# Nanobody recognition of a Rhodobacterales protein

The target is a virulence factor domain-containing protein from Rhodobacterales.

Target sequence: MSDLTLLCWRDIPAQIIVGKGRKAIKIQLSDKFEKAIDRCAMKANLKDSDSYLGEWKKLVFKHSESTDKEAAEKESDRLEQKFDAKTLKLYVDNDGWTPIQFK

Starting nanobody, numbered sequentially along the chain: QVQLVESGGGLVQAGGSLRLSCAASGSTISHRAVGWYRQAPGKERELVAAIGGRSGLTYYADSVKGRFTISRDNAKNTVYLQMNSLKPEDTAVYYCAALDPEELSVYWGQGTQVTVSS

Co-folded model of the target and the binder:
């Protein structure tokens, strides 16, 4: 089993990394995710470096797919489908954190 | 690895203008968030302006709104801070910083001194 890592700003994902080192499979999610992150960051009145740059985090999981590439592609499809425009707006309205209705 | 080099600082009289440059090497910053920070002696470093990566959204501290403009030139791998109507209160060392999302780290430049005389 290999590590699957989500690079997130608060609870909004931006990138998927599967495996380690230079052989890791990396998928940048579509631009709607970064746009949502930046809207949240601008609303938060970024008054110091820790308010914006310090909210990035990695979430690490194990996957049991047959290949790292297949795992990355499945997670990308899941996230792209999960975060439609309506859902992203709810995350932005909740300052980048998972809305209570999804917890 | 990303290396950032600031330039364009100097001594200028109040009411004058300067343009700071943040040139990147080692990797592109065309899709990375970049911020300009400043630190005056005895004060905490503060964010002055920022530009989002893919979004292109900009932020300005209230103290510089209408006077400063952040911009990006992807062909030159460079972010600029145009500073107009400078005041003595703008005197500080100015730093650019870029986020590396894969390493969860901030890359800082060395800083460039801006001094605004009365």
């Amino acid at each position: 089993m290999s590590d699957l890592t989500l690079l997130c700003w608060r609870d909004i994902p931006a990138q998927i990394i599967v495996g380690k080192g230079r052989k890791a499979i990396k998928i940048q999610l579509s631009d709607k995710f970064e746009k949502a992150i930046d809207r949240c960051a601008m609303k938060a009145n970024l008054k110091d470096s820790d308010s914006y740059l310090g909210e990035w985090k990695k979430l690490v999981f194990k996957h049991s797919e047959s290949t790292d590439k297949e795992a990355a592609e499945k997670e990308s499809d899941r996230l792209e489908q999960k975060f439609d425009a309506k859902t992203l707006k709810l995350y932005v309205d909740n300052d980048g954190w998972t809305p209570i209705q999804f917890k | 690895q990303v290396q950032l080099v600031e330039s364009g600082g100097g001594l200028v009289q109040a009411g004058g203008s300067l343009r700071l440059s943040c040139a990147a090497s080692g990797s592109t910053i065309s899709h990375r968030a970049v911020g300009w920070y400043r630190q005056a002696p005895g004060k905490e470093r503060e964010l002055v302006a920022a530009i989002g990566g893919r979004s292109g959204l900009t932020y300005y501290a209230d103290s510089v709104k209408g006077r400063f403009t952040i911009s990006r030139d992807n062909a030159k791998n460079t972010v600029y801070l145009q500073m107009n109507s400078l005041k003595p209160e703008d005197t500080a060392v100015y730093y650019c910083a870029a986020l590396d999302p894969e390493e969860l780290s901030v890359y800082w430049g060395q800083g460039t001194q801006v001094t605004v005389s009365s």

All structures and changes in binding described here come from computation, not measurement.

## 1. G52N/L57V/P101L

Introduced into the starting binder, G52N/L57V/P101L is a predicted setback for binding. It alters side-chain size in CDR2 and removes a rigid proline from CDR3. Neither design has a reliable placement on the target, so contacts cannot explain the loss. The starting sequence remains the baseline, the best design so far.

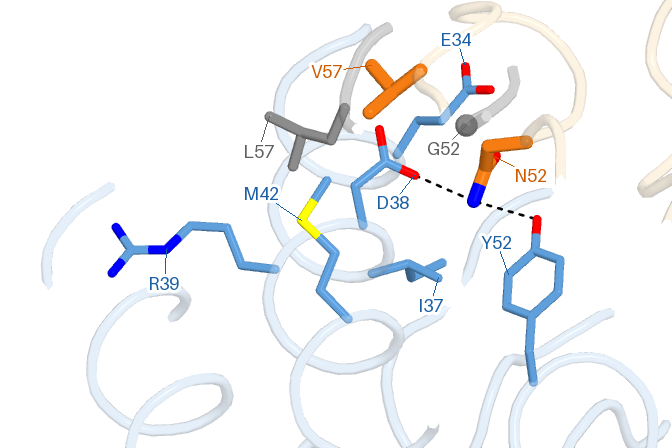
Binder substitutions G52N and L57V, with old side chains in gray and new in orange, appear with target D38, R39 and M42 in blue. Only one of the repeated predictions is pictured each time, with dashes for its possible hydrogen bonds; the text counts only contacts that most of the models share.

## 2. S55H/L104Y

Under S55H/L104Y, the interface is expected to become weaker. Aromatic rings enter CDR2 and CDR3, but the binder's placement stays uncertain, as does the cause. The baseline stands.

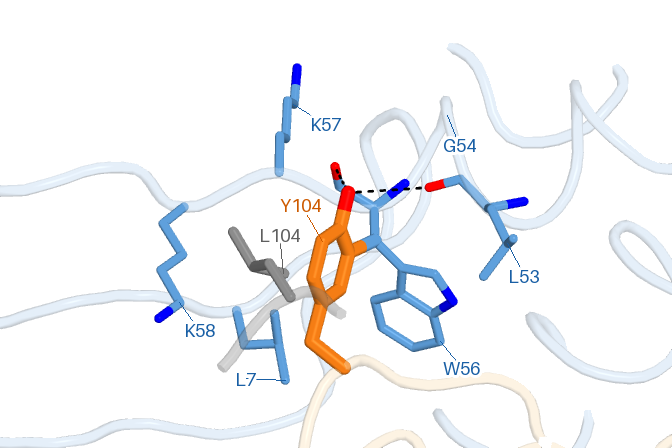
L104Y with target L53, W56 and K57.

## 3. A33P/R54Y/L104N

Relative to the baseline, A33P/R54Y/L104N is predicted to bind worse. It puts proline in CDR1, removes a charge from CDR2 and makes CDR3 more polar. No dependable contacts emerge, and the mutant is dropped.

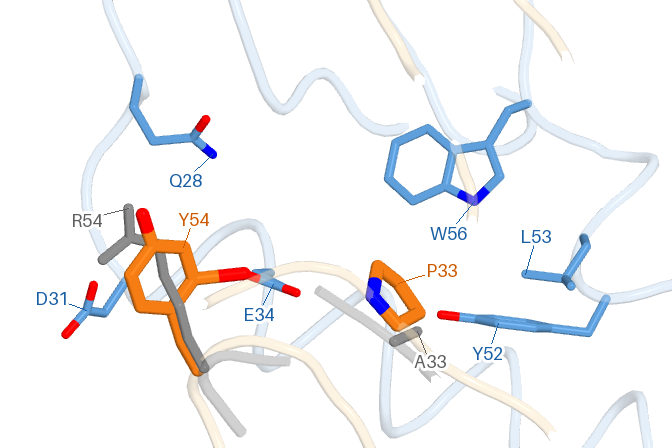
A33P and R54Y with target Q28, E34 and Y52.

## 4. G52T/G53N/E102Y

The prediction suggests that G52T/G53N/E102Y is unfavorable to binding. CDR2 loses two flexible glycines and CDR3 an acidic side chain, again without a defined interface to interpret. None is retained.

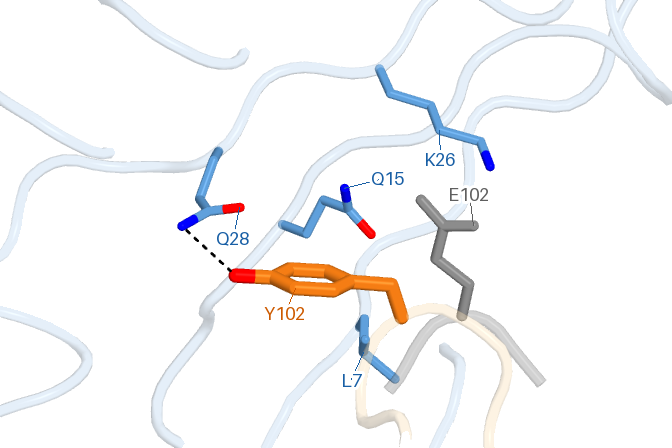
E102Y with target Q15, K26 and Q28.

## 5. A33L/L99I/P101Y

With A33L/L99I/P101Y, predicted affinity rises sharply, and a well-defined complex appears. Binder L33 in CDR1 rests against target L46, and binder I99 in CDR3 meets the target's helical Y52 and L53. Binder Y101 lies against target L7, A14 and W56 while hydrogen-bonding to target Q28 and E34.

Tyrosine plausibly suits this mixed surface by offering both a nonpolar ring and a polar tip, although this mutant alone cannot apportion credit. All three substitutions enter the baseline.

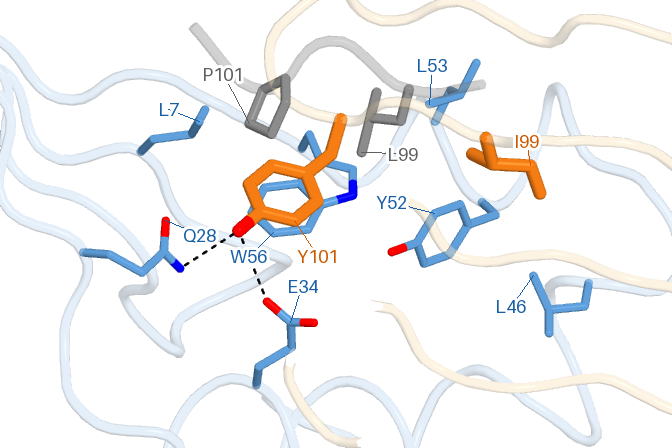
L99I and P101Y with target Q28, E34, Y52, L53 and W56.

## 6. G52I/T58M/E102T

In this binder, G52I/T58M/E102T is a major setback for computed binding, and the complex loses definition. Beforehand, binder G52 and T58 only graze target M42, while binder E102 hydrogen-bonds to Q15 on a target strand. Larger CDR2 residues may crowd the target helix, or threonine may be too short to reach Q15. The baseline is unchanged.

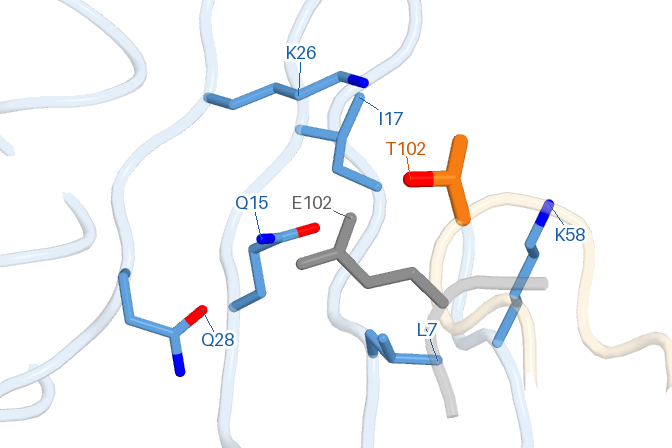
E102T with target Q15, I17 and K26.

## 7. I29F

Under I29F, the modelled interface becomes much weaker. Neither side chain at this CDR1 position makes a persistent target contact. Elsewhere, the binder's G53 backbone gains a hydrogen bond to target D38, and binder R54 a salt bridge to target D31. These gains do not explain the loss; the larger ring may disturb the loop itself. Isoleucine stays.

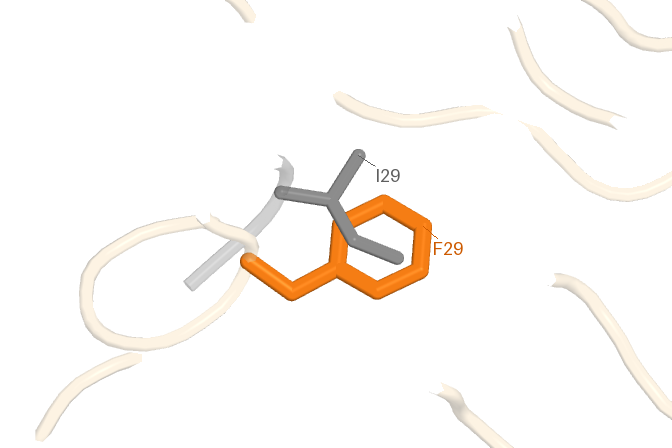
I29F, with no target residue near enough to draw.

## 8. G52N/Y59R

Compared with the baseline, G52N/Y59R is expected to bind far worse. Binder Y59 had leaned on target M42, with binder G52 brushing target D38 and M42; the mutant has no reliable placement. A charge may suit the nonpolar methionine poorly, or position 52 may lack room for a side chain. Both substitutions are discarded.

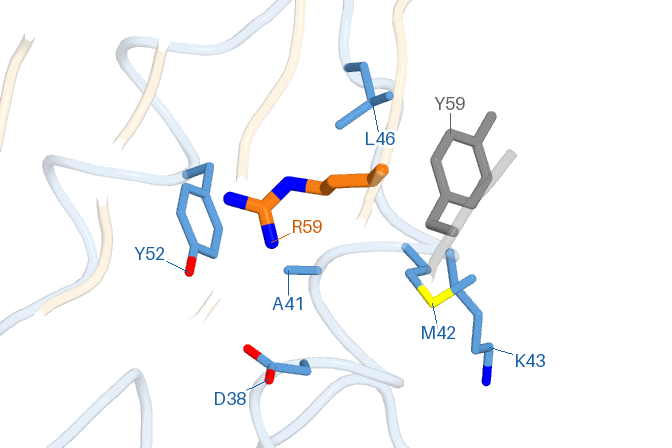
Y59R with target M42, K43 and L46.

## 9. L104N

Placed in the baseline, L104N appears highly unfavorable to predicted binding. Binder L104 in CDR3 had covered part of target W56, and with asparagine the complex is no longer well defined. This baseline seems to depend on that hydrophobic contact, and it keeps leucine.

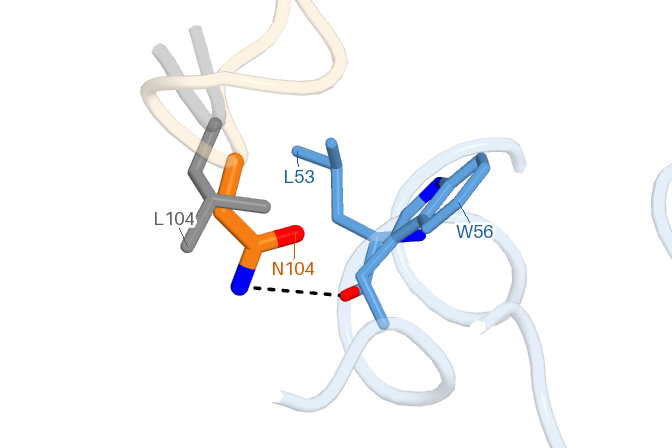
L104N with target L53 and W56.

## 10. S55Y/Y59W/Y101V

For S55Y/Y59W/Y101V, computed affinity falls steeply, and no dependable arrangement remains. The mutant replaces binder S55, which hydrogen-bonds to target D38, enlarges the ring beside target M42, and removes the tyrosine that links target Q28 and E34. Any of these could contribute, and none is kept.

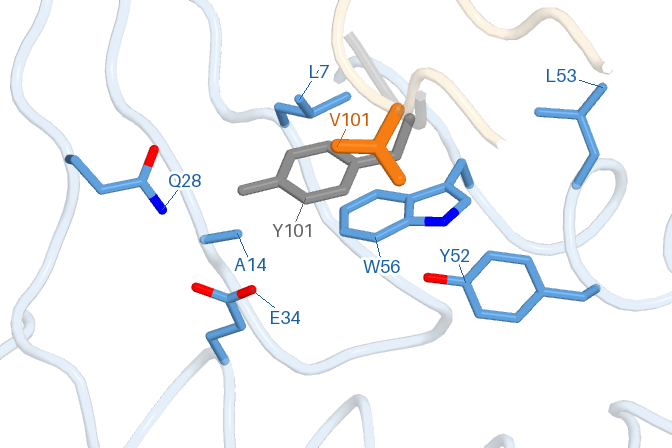
Y101V with target L7, Q28, E34 and W56.

## 11. Y101P

Introduced alone, the reversion Y101P is a large predicted setback. Proline still meets target W56 but loses the packing against target L7 and A14 and the hydrogen bonds to Q28 and E34. A new salt bridge from binder R54 to target D31 does not compensate. This isolates binder Y101 as an important contributor, and it stays.

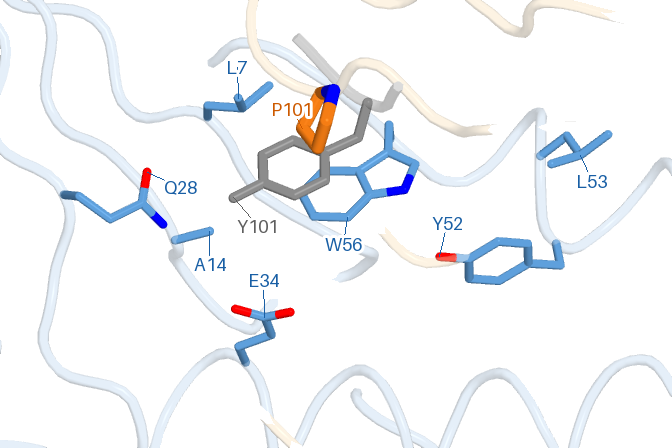
Y101P with target L7, A14, Q28, E34 and W56.

## 12. A50I/Y101V/V106N

Under A50I/Y101V/V106N, the interface is predicted to weaken. Binder I50 in CDR2 only skims target M42. Binder V101 retains packing against target L7 and W56, but its side chain cannot hydrogen-bond. In CDR3, V106N trades packing against target S49 and L53 for hydrogen bonds to target S49 and D50, while binder R54 gains polar contacts with target L29 and D31. Losing tyrosine plausibly outweighs these additions, and the baseline holds.

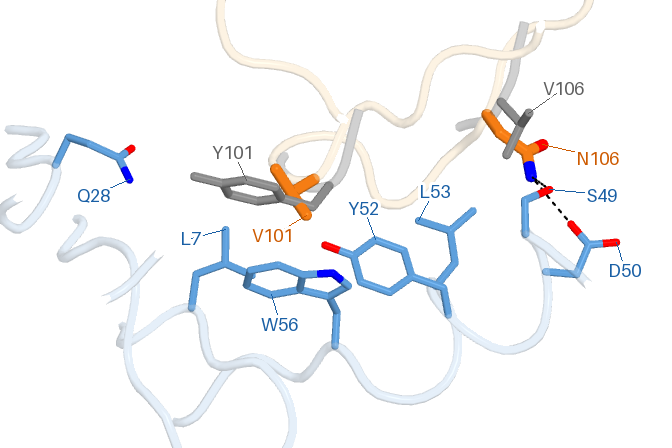
Y101V and V106N with target L7, S49, D50 and W56.

## 13. R32F

Relative to the baseline, R32F is predicted to bind better. Neither residue at this CDR1 position steadily touches the target, but binder Y101 gains packing against target E34. The benefit may therefore be indirect, perhaps through the shape of the binding loops. F32 joins the baseline.

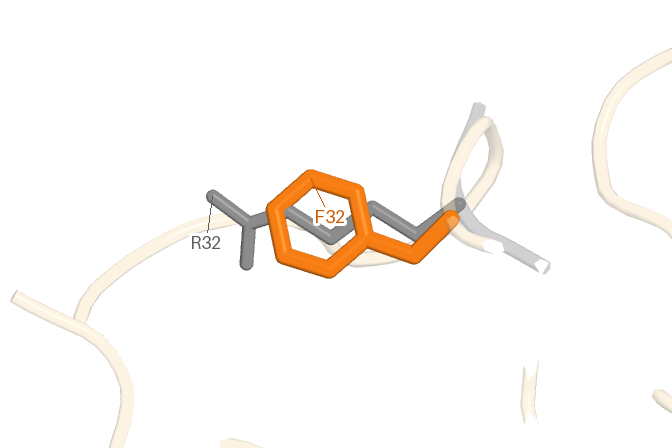
R32F, with no target residue close enough to show.

## 14. L104N

In the baseline that now carries F32, L104N seems strongly unfavorable to modelled binding. Asparagine only grazes target L53 and W56. Binder Y101 gains contact with target Y52 but loses its hydrogen bond to target Q28. Target L46 also loses packing from binder L33 and a backbone hydrogen bond with the binder's framework Y37. The whole interface may be shifting, and the mutant is set aside.

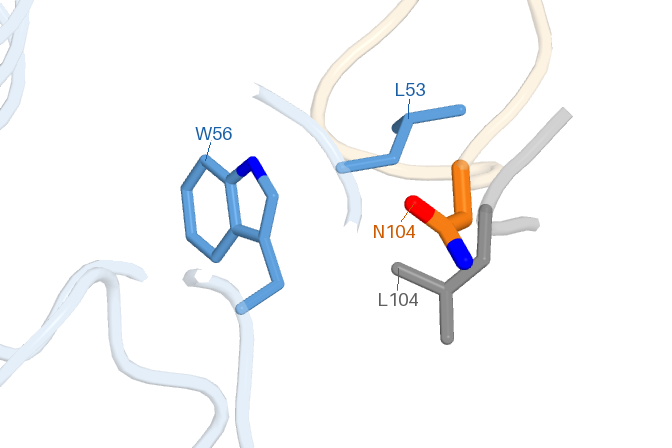
L104N with target residues L53 and W56.

## 15. R54H/V106H

With R54H/V106H, predicted affinity drops sharply. Binder H54 in CDR2 preserves packing against target Q28 and E34 but loses arginine's salt bridge to E34, and binder Y101 loses its packing there. Binder H106 adds hydrogen bonds to target S49 and D50, and the CDR2 backbone adds others to target E34. Histidine is shorter than arginine and mostly uncharged, so the missing ion pair is a plausible cause, though not an isolated one. Neither substitution is retained.

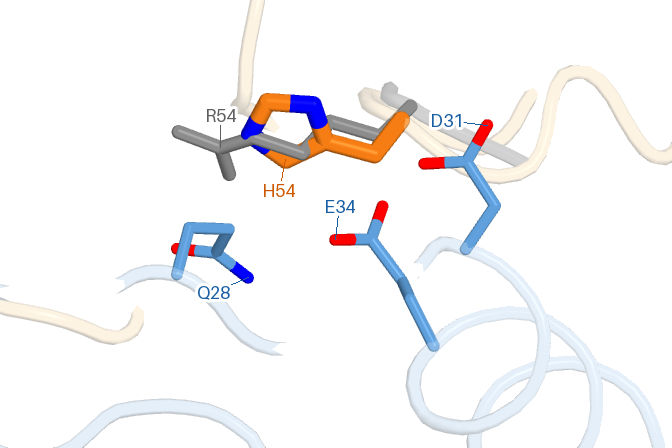
R54H with target Q28, D31 and E34.

## 16. I99L/L104N

Introduced together, I99L/L104N is a predicted improvement and becomes the baseline. Binder L99 meets target S49, Y52 and L53, as isoleucine did, while binder N104 gives up target W56 and merely brushes L53. Binder R54 loses its backbone hydrogen bond to target E34, and binder V106 its contact with target L53.

These contacts do not explain the gain. However, this design differs from mutant 14 only at position 99, so leucine there is strongly favored when N104 is present. Its different branching may let CDR3 accommodate the asparagine.

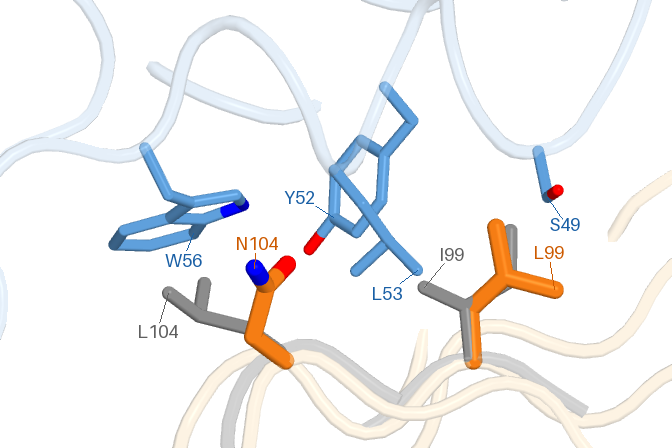
I99L and L104N with target S49, Y52, L53 and W56.

## The resulting design

Mutant 16 is the best overall, with a confidently modelled interface and far better predicted binding than the start. It carries R32F/A33L/P101Y/L104N, position 99 having returned to leucine.

Final sequence: QVQLVESGGGLVQAGGSLRLSCAASGSTISHFLVGWYRQAPGKERELVAAIGGRSGLTYYADSVKGRFTISRDNAKNTVYLQMNSLKPEDTAVYYCAALDYEENSVYWGQGTQVTVSS

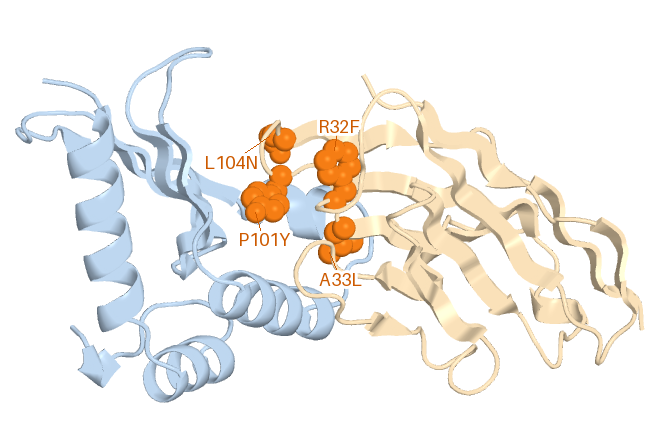
The final complex, with the target in pale blue, the binder in pale orange and side chains that differ from the start as orange spheres.

## What the target favors

The predictions favor tyrosine at binder position 101, packing against target L7, E34 and W56 and hydrogen-bonding to Q28 and E34. Around it, the favored design offers nonpolar surfaces: binder L33 and framework L47 against target L46, binder L57 and Y59 against target M42, and binder L99 against target Y52 and L53. Its polar pairings join binder R54 to target E34, binder S55 to target D38, and binder E102 to target Q15, although no mutant tests these singly.

Away from direct contact, the predictions prefer phenylalanine to arginine at binder position 32, but isoleucine to phenylalanine at 29. They disfavor replacing binder Y101 and pairing N104 with I99. Mutants that replace binder G52 or R54, or make position 106 polar, also fare worse, always alongside other substitutions. Extra hydrogen bonds or salt bridges do not by themselves signal better predicted binding.